Reshaping a nanobody against a Pseudomonas RidA family protein

The surface in question ran along a helical stretch, through a loop and onto a short strand, mixing greasy side chains with charged ones and exposed backbone. It belonged to a RidA family protein from an unclassified Pseudomonas, and the binder was a nanobody of 126 residues. Every structure and every effect on binding you will meet here was predicted by computer, and none was measured.

The target: MILPAGSTRARANDLEGDTASQTRETLRNIESLLAQAGTDKARILSATIYLRDIATDFAAMNGVCDEWLPLGSAPARATVQATLCDPRMRVEISVIAAANA

The starting nanobody: QVQLVESGGGLVQAGGSLRLSCAVSGRNFYTYSAGWFRQAPGKEREFVATIKGSSGKTLYADSVKGRFTISRDTAKNMVFLQMNSLKIEDTALYYCAVRGAEYDPSAGVYSQQSYWGQGTQVTVSS

The two are predicted to dock like this:
């Protein structure tokens, strides 16, 4: 790729919310970080999603992500269970996105 | 392995109707967004319609608004496209696509991507 791809990782600041709430805030934080880097969510190439409890939380996290993604843009992503650094943290998301020009 | 099989295409006169179906199969597979795309000979594939799984919100290309309706049967993993008032310019190979999650229990991973069918031909004659 002539233009570099960058990695951005985020989580929710408010850890008292449920998985859907934490996912929305995480995606807002990712969107802000992408904008600071001069790119946007339509340029996401791949994503890795870390869930504290994948069996309990996958559907809620996925519903939020599906609504957030642009029409016609469908980056590949993987979702795995992970021990996150705070017991209240339900989700953390890492994306790789193409830079603009 | 996730598979999408389209059906319902064929030859139809202008002004007529067709209903396309897309059967989605796969072990441990969850479908949450679906859409239809089409490709006419010598042209690039173009968007036709989509339906989001979580909200049920639909979106259509301007060229098909008011004539085509996308729907789904989540329990049967089916996606449909009702095509009314067909025009000659609707002639194309129609592809079903879904966004979905496939769970691999041996790896403990959900893999999420777009999956495409092989297409069903729609031919509109005058």
């Amino acid at each position: 790729m002539i233009l570099p791809a960058g990695s951005t990782r985020a989580r929710a600041n408010d850890l008292e919310g449920d998985t859907a709430s934490q996912t929305r805030e995480t995606l807002r934080n990712i969107e802000s970080l992408l904008a600071q880097a001069g790119t946007d969510k339509a340029r996401i190439l791949s994503a890795t999603i870390y869930l504290r409890d994948i069996a309990t939380d996958f559907a809620a996290m996925n519903g939020v992500c599906d609504e957030w993604l642009p029409l016609g843009s469908a980056p590949a992503r993987a979702t795995v269970q992970a021990t996150l650094c705070d017991p209240r943290m339900r989700v953390e998301i890492s994306v790789i996105a193409a830079a603009n020009a | 392995q996730v598979q999408l099989v389209e059906s319902g295409g064929g030859l139809v006169q202008a002004g007529g109707s067709l209903r396309l179906s897309c059967a989605v199969s796969g072990r441990n597979f969850y479908t949450y967004s679906a859409g239809w795309f089409r490709q006419a000979p010598g042209k690039e594939r173009e968007f036709v319609a989509t339906i989001k799984g979580s909200s049920g919100k639909t979106l259509y290309a301007d060229s098909v608004k008011g004539r085509f309706t996308i729907s789904r049967d989540t329990a049967k993993n089916m996606v449909f496209l009702q095509m009314n008032s067909l025009k000659i310019e609707d002639t194309a190979l129609y592809y079903c696509a879904v966004r979905g999650a496939e769970y691999d229990p041996s790896a403990g991973v959900y893999s999420q991507q777009s999956y495409w069918g092989q297409g069903t031909q729609v031919t509109v004659s005058s």

Residues were numbered sequentially along each chain, without an antibody numbering scheme. Each mutant was made from, and compared with, the working design, meaning the best so far. All swaps were in the nanobody.

Mutant 1. Y30N and Y32V in CDR1, with R99F and S114F in CDR3, gave a predicted loss. Neither the starting nanobody nor this mutant settled into a reliable position on the target, so there were no contacts to explain the difference.

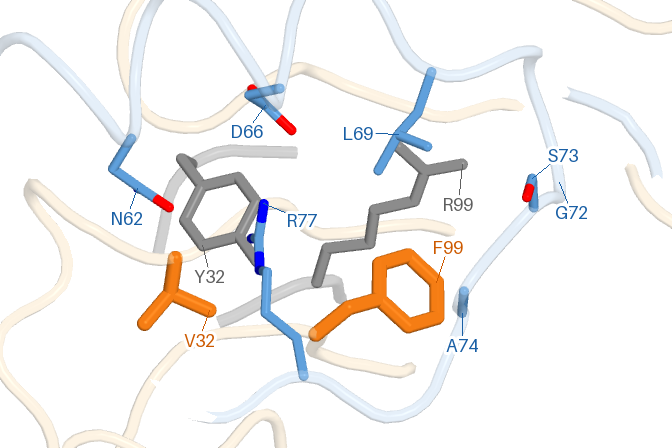
R99F and Y32V near target N62, D66, A74 and R77, with old side chains in gray, new ones in orange and target residues in blue. Here and below, any dashes link polar atoms that lie close in one sampled model; the description keeps to bonds found in a majority of the models.

Mutant 2. G53K in CDR2, together with R99V, A101Y and Y110F in CDR3, also brought a predicted loss. The placement remained uncertain and no single swap could be blamed. The starting sequence stayed as the working design.

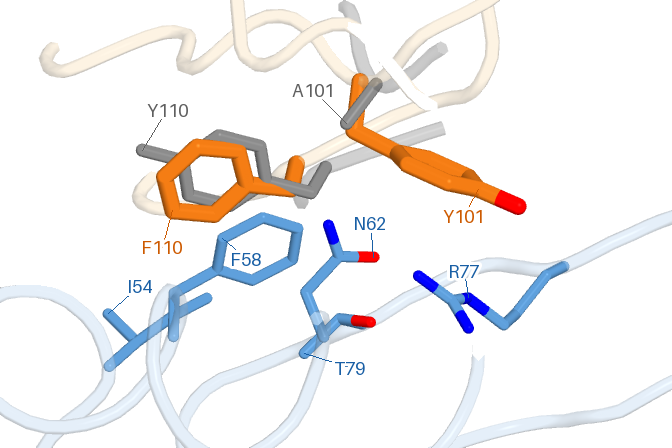
Y110F and A101Y with target I54, F58, N62, R77 and T79.

Mutant 3. K52R, alone in CDR2, produced a predicted gain. A well-defined complex now appeared, in which the arginine hydrogen-bonded to the backbone of target D66 and L69 and lay against target L71. Both side chains are positive, so charge was probably not the whole story. Arginine's broad, flat tip can serve several backbone carbonyls at once, which may have anchored the nanobody where the target's helix gives way to its loop. The swap was kept.

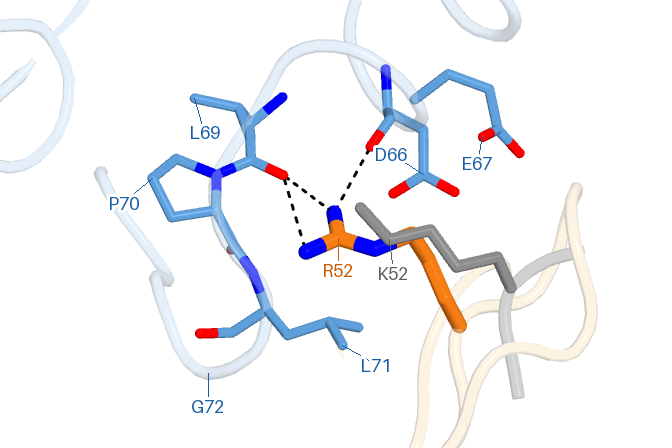
K52R beside target D66, E67, L69 and L71.

Mutant 4. Y32N in CDR1 was a predicted gain. The tyrosine had rested on target D66 and hydrogen-bonded to target R77; the asparagine still touched D66 but bonded to target N62 instead. A short amide seemed to suit this polar part of the helix, even though the nanobody's S33 lost its bond to target D66 and its Q112 let go of target F58 and N62. N32 was carried forward.

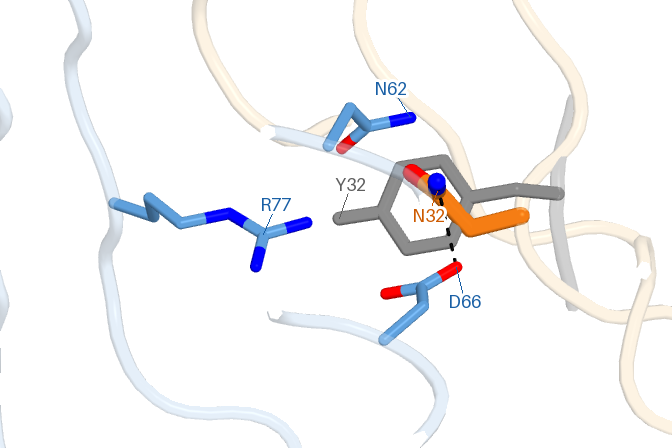
Y32N among target N62, D66 and R77.

Mutant 5. Y110W in CDR3 caused a large predicted loss. The tyrosine had sat against target I54 and F58 while its backbone paired with that of target T79. With tryptophan, the complex could no longer be placed with confidence, perhaps because the double ring was too bulky to fit while preserving that pairing.

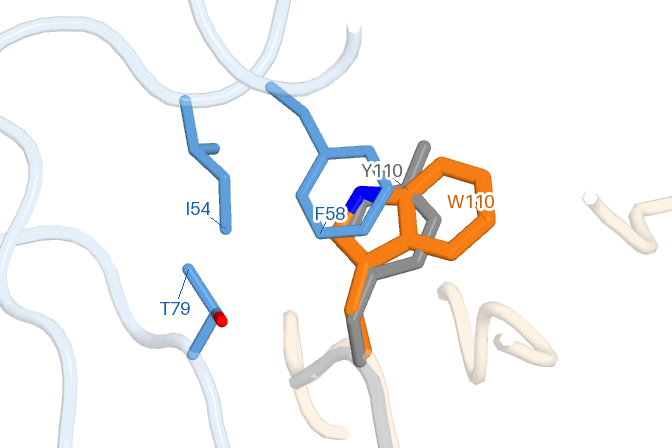
Y110W with target I54, F58 and T79.

Mutant 6. Combining T50D and K57R in CDR2 with Y110F led to a predicted loss. D50 pressed closer to target L71, R57 formed a salt bridge with target E67, and F110 kept the tyrosine's contacts. The nanobody also gained bonds to target D66, though its R52 stopped packing there and its R99 released the backbone of target P75. An acid against a leucine may have been costly, but the swaps were not separated. Extra polar bonds, you see, did not guarantee a better design.

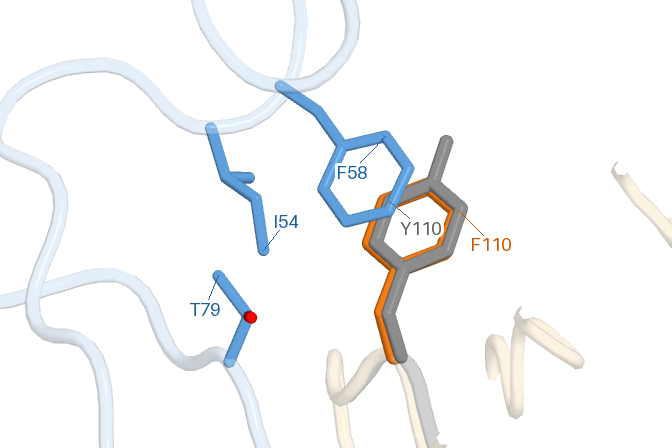
Y110F against target I54, F58 and T79.

Mutant 7. With S55R in CDR2 came a large predicted loss. The serine had hydrogen-bonded to target E67 through both backbone and side chain. An arginine near a glutamate sounds attractive, yet the model lost its reliable placement, possibly because the long side chain disrupted that close fit.

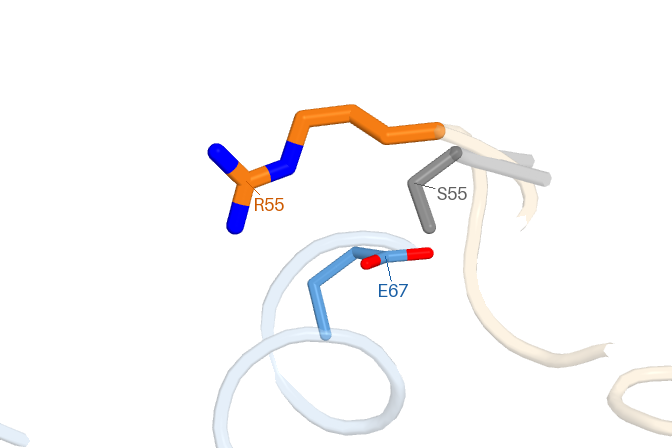
S55R near target E67, with the mutant laid onto the earlier design's pose.

Mutant 8. S55H, at the same position, meant a predicted loss, milder than with arginine. Again no dependable complex emerged. Taken together, the two mutants suggested that this spot beside target E67 preferred a small side chain, and serine stayed.

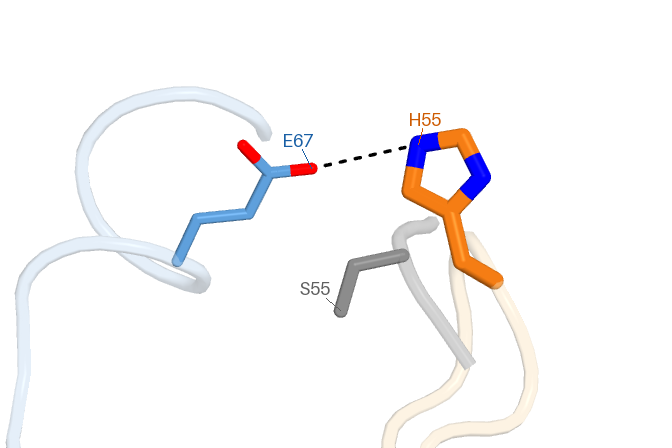
S55H next to target E67.

Mutant 9. R99Y, Q112N and S114Q, all in CDR3, yielded a predicted gain. Y99 kept the arginine's contact with target A74 and its bond to the backbone of target P75, and also leaned on the proline itself, a natural partner for an aromatic ring. N112 preserved the packing and backbone pairing with target R77 and added a hydrogen bond to it. Q114 reached target A74, where serine had made no lasting contact. Elsewhere, the nanobody's K57 settled on target L71 and its S55 lost the backbone bond to target E67. The credit belonged to the group, and all three were kept.

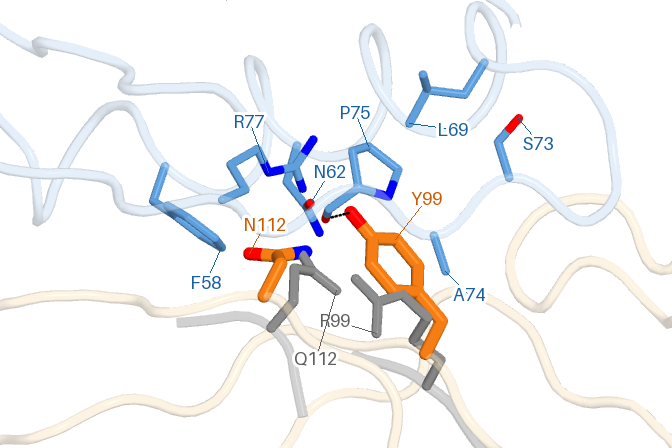
R99Y and Q112N with target N62, A74, P75 and R77.

Mutant 10. L59I in CDR2 left predicted binding essentially unchanged. Either side chain covered target L71, as one might expect of two similar hydrocarbons. The nanobody's R52 gained a salt bridge to target D66 and its N112 a bond to target N62, while its K57 slipped off L71. Leucine remained.

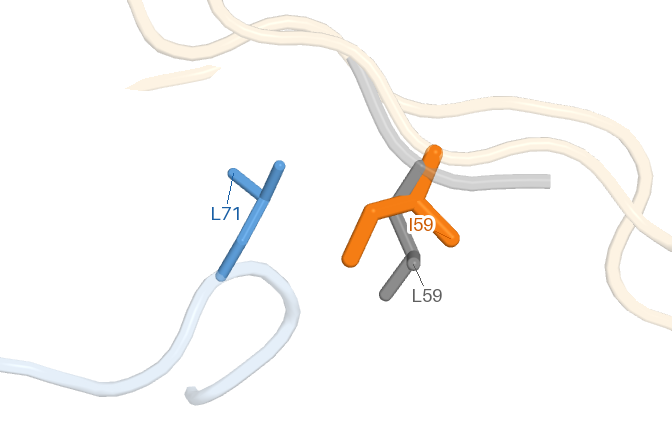
L59I beside target L71.

Mutant 11. R52K and G53P in CDR2, plus V109E and N112W in CDR3, ended in a large predicted loss. The complex became uncertain. The swaps removed the arginine that bridged to target E67 and bonded to the backbone of target L69, replaced the amide at target R77, and put an acid where valine had met target V80. Mutant 3 made R52K a likely contributor, though any of the four could have hurt.

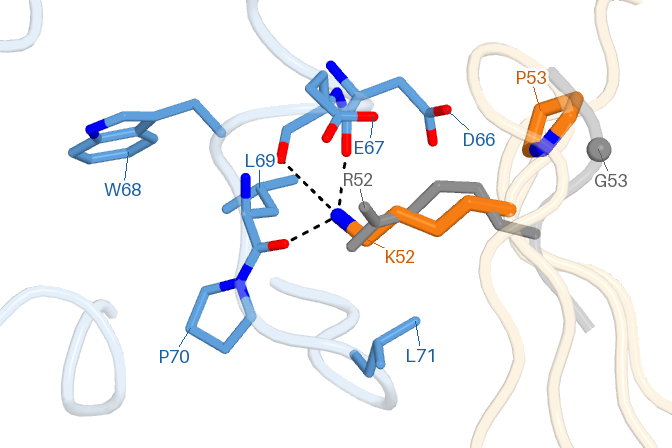
R52K and G53P by target D66, E67, L69 and L71.

Mutant 12. For Y110L, the result was a large predicted loss. Leucine still touched target I54 and F58 and still paired with the backbone of target T79, so the contacts hardly accounted for the size of the drop. Since tryptophan had also fared badly, the site probably wanted the size and flatness of a single aromatic ring.

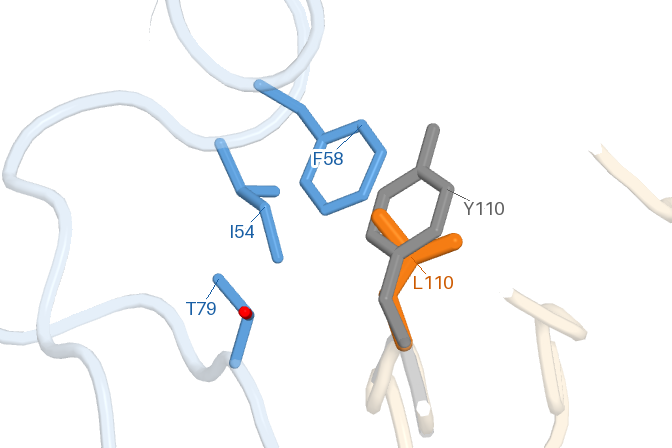
Y110L with target I54, F58 and T79.

Mutant 13. F29L in CDR1, with Y99R, G108L and N112H in CDR3, registered a large predicted loss. No trustworthy placement survived. Y99 had covered target A74 and P75 and N112 had held target R77, whereas G108 had only grazed the target and F29 had made no stable contact. Those last two might have supported the shapes of their loops, but the cause could not be isolated.

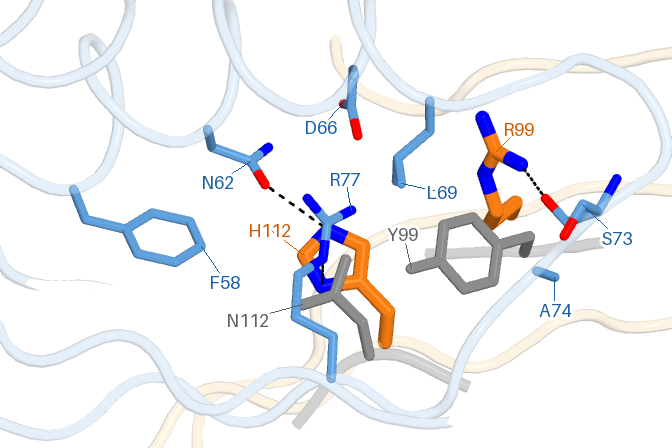
N112H and Y99R near target F58, N62, A74 and R77.

Mutant 14. K57S in CDR2, with N112H and Q114Y, produced neither a predicted gain nor a loss. H112 kept the hold on target R77 and added contacts with target F58 and N62, while Y114 bonded to the backbone of target S73 and A74. In exchange, S57 scarcely reached target L71, and the nanobody's R52 and A101 came off target D66 and F58, respectively. These shifts may have cancelled out. Histidine looked tolerable at 112, but the working design stood.

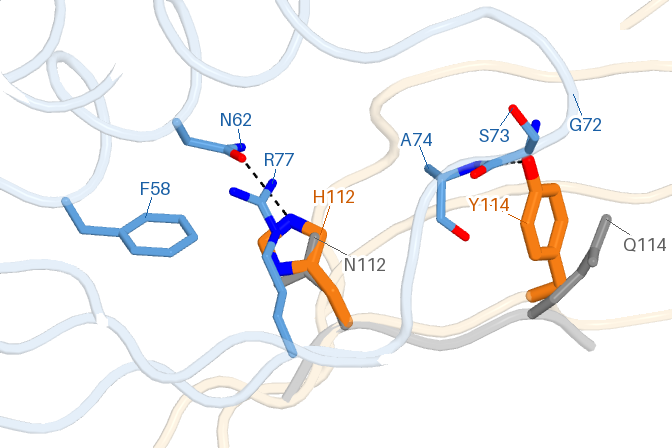
N112H and Q114Y with target F58, N62, S73, A74 and R77.

Mutant 15. Y99R, V109R, N112H and Q114R together made for a large predicted loss. R99 still touched target A74 but gave up target P75, and R114 lost steady contact altogether. R109 stayed on target V80, and H112 bonded to target N62 and R77. Losing the tyrosine may have mattered, as may placing three new arginines in a loop that faced the positive target R77.

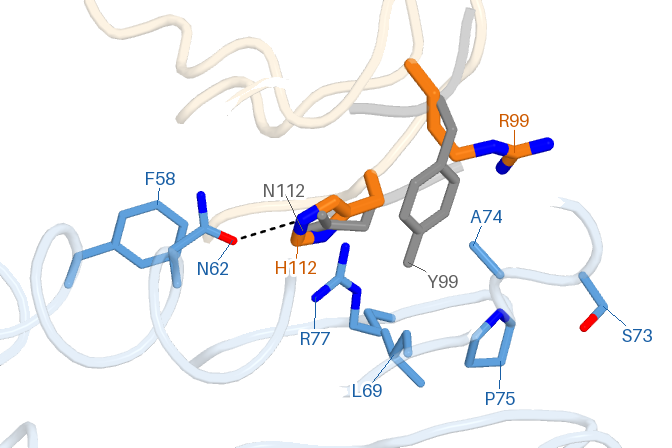
N112H and Y99R with target N62, A74, P75 and R77.

Mutant 16. G53W in CDR2, with S106E, V109R and S111N in CDR3, delivered a predicted gain. The swapped residues themselves explained little: W53 and E106 made no steady contact, N111 only brushed target R77 and A78, and R109 lay on target V80 as valine had. The effect may have been indirect, since the nanobody's Y30 now rested on target F58 and A59 and its N112 bonded to target N62, although its Q114 left target A74. All four swaps were kept.

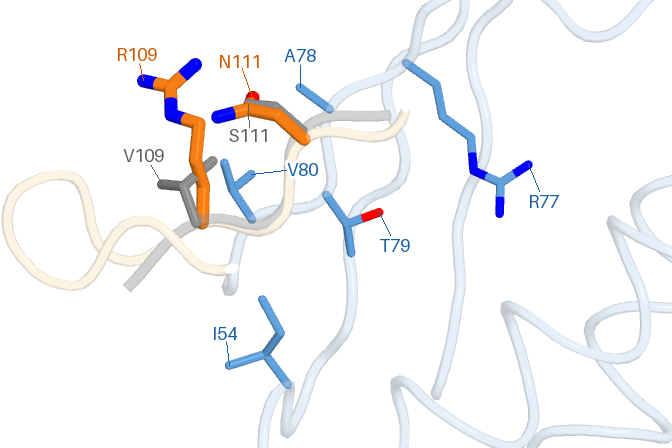
V109R and S111N along target R77, A78, T79 and V80.

That mutant was the best overall, a large predicted gain over the start, with a confidently modelled interface.

Its sequence: QVQLVESGGGLVQAGGSLRLSCAVSGRNFYTNSAGWFRQAPGKEREFVATIRWSSGKTLYADSVKGRFTISRDTAKNMVFLQMNSLKIEDTALYYCAVYGAEYDPEAGRYNNQQYWGQGTQVTVSS

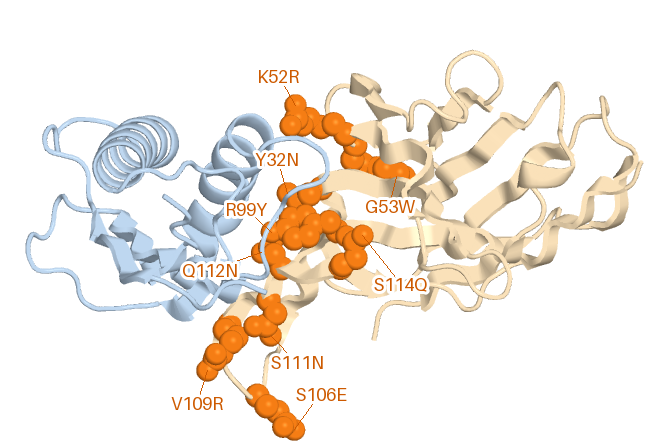
The whole final complex, with the target in pale blue, the nanobody in pale orange and the side chains that differ from the start as orange spheres.

So what did this target want? The predictions favored arginine at nanobody position 52, bonding to the backbone of target D66 and L69 and bridging to target E67, and a short amide at 32 facing target N62. They favored tyrosine at 110, covering target I54 and F58 while pairing with the backbone of target T79. With less certainty, because these came as a group, they favored tyrosine at 99 over target A74 and P75 and asparagine at 112 against target R77, where histidine also seemed acceptable.

Around that core, the nanobody's Y30 and A101 covered target F58, its S54 bonded to target E67, leucine or isoleucine at 59 met target L71, and valine or arginine at 109 met target V80. The predictions argued against lysine at 52, bulky residues at 55, tryptophan or leucine at 110 and, more tentatively, crowding CDR3 with arginines.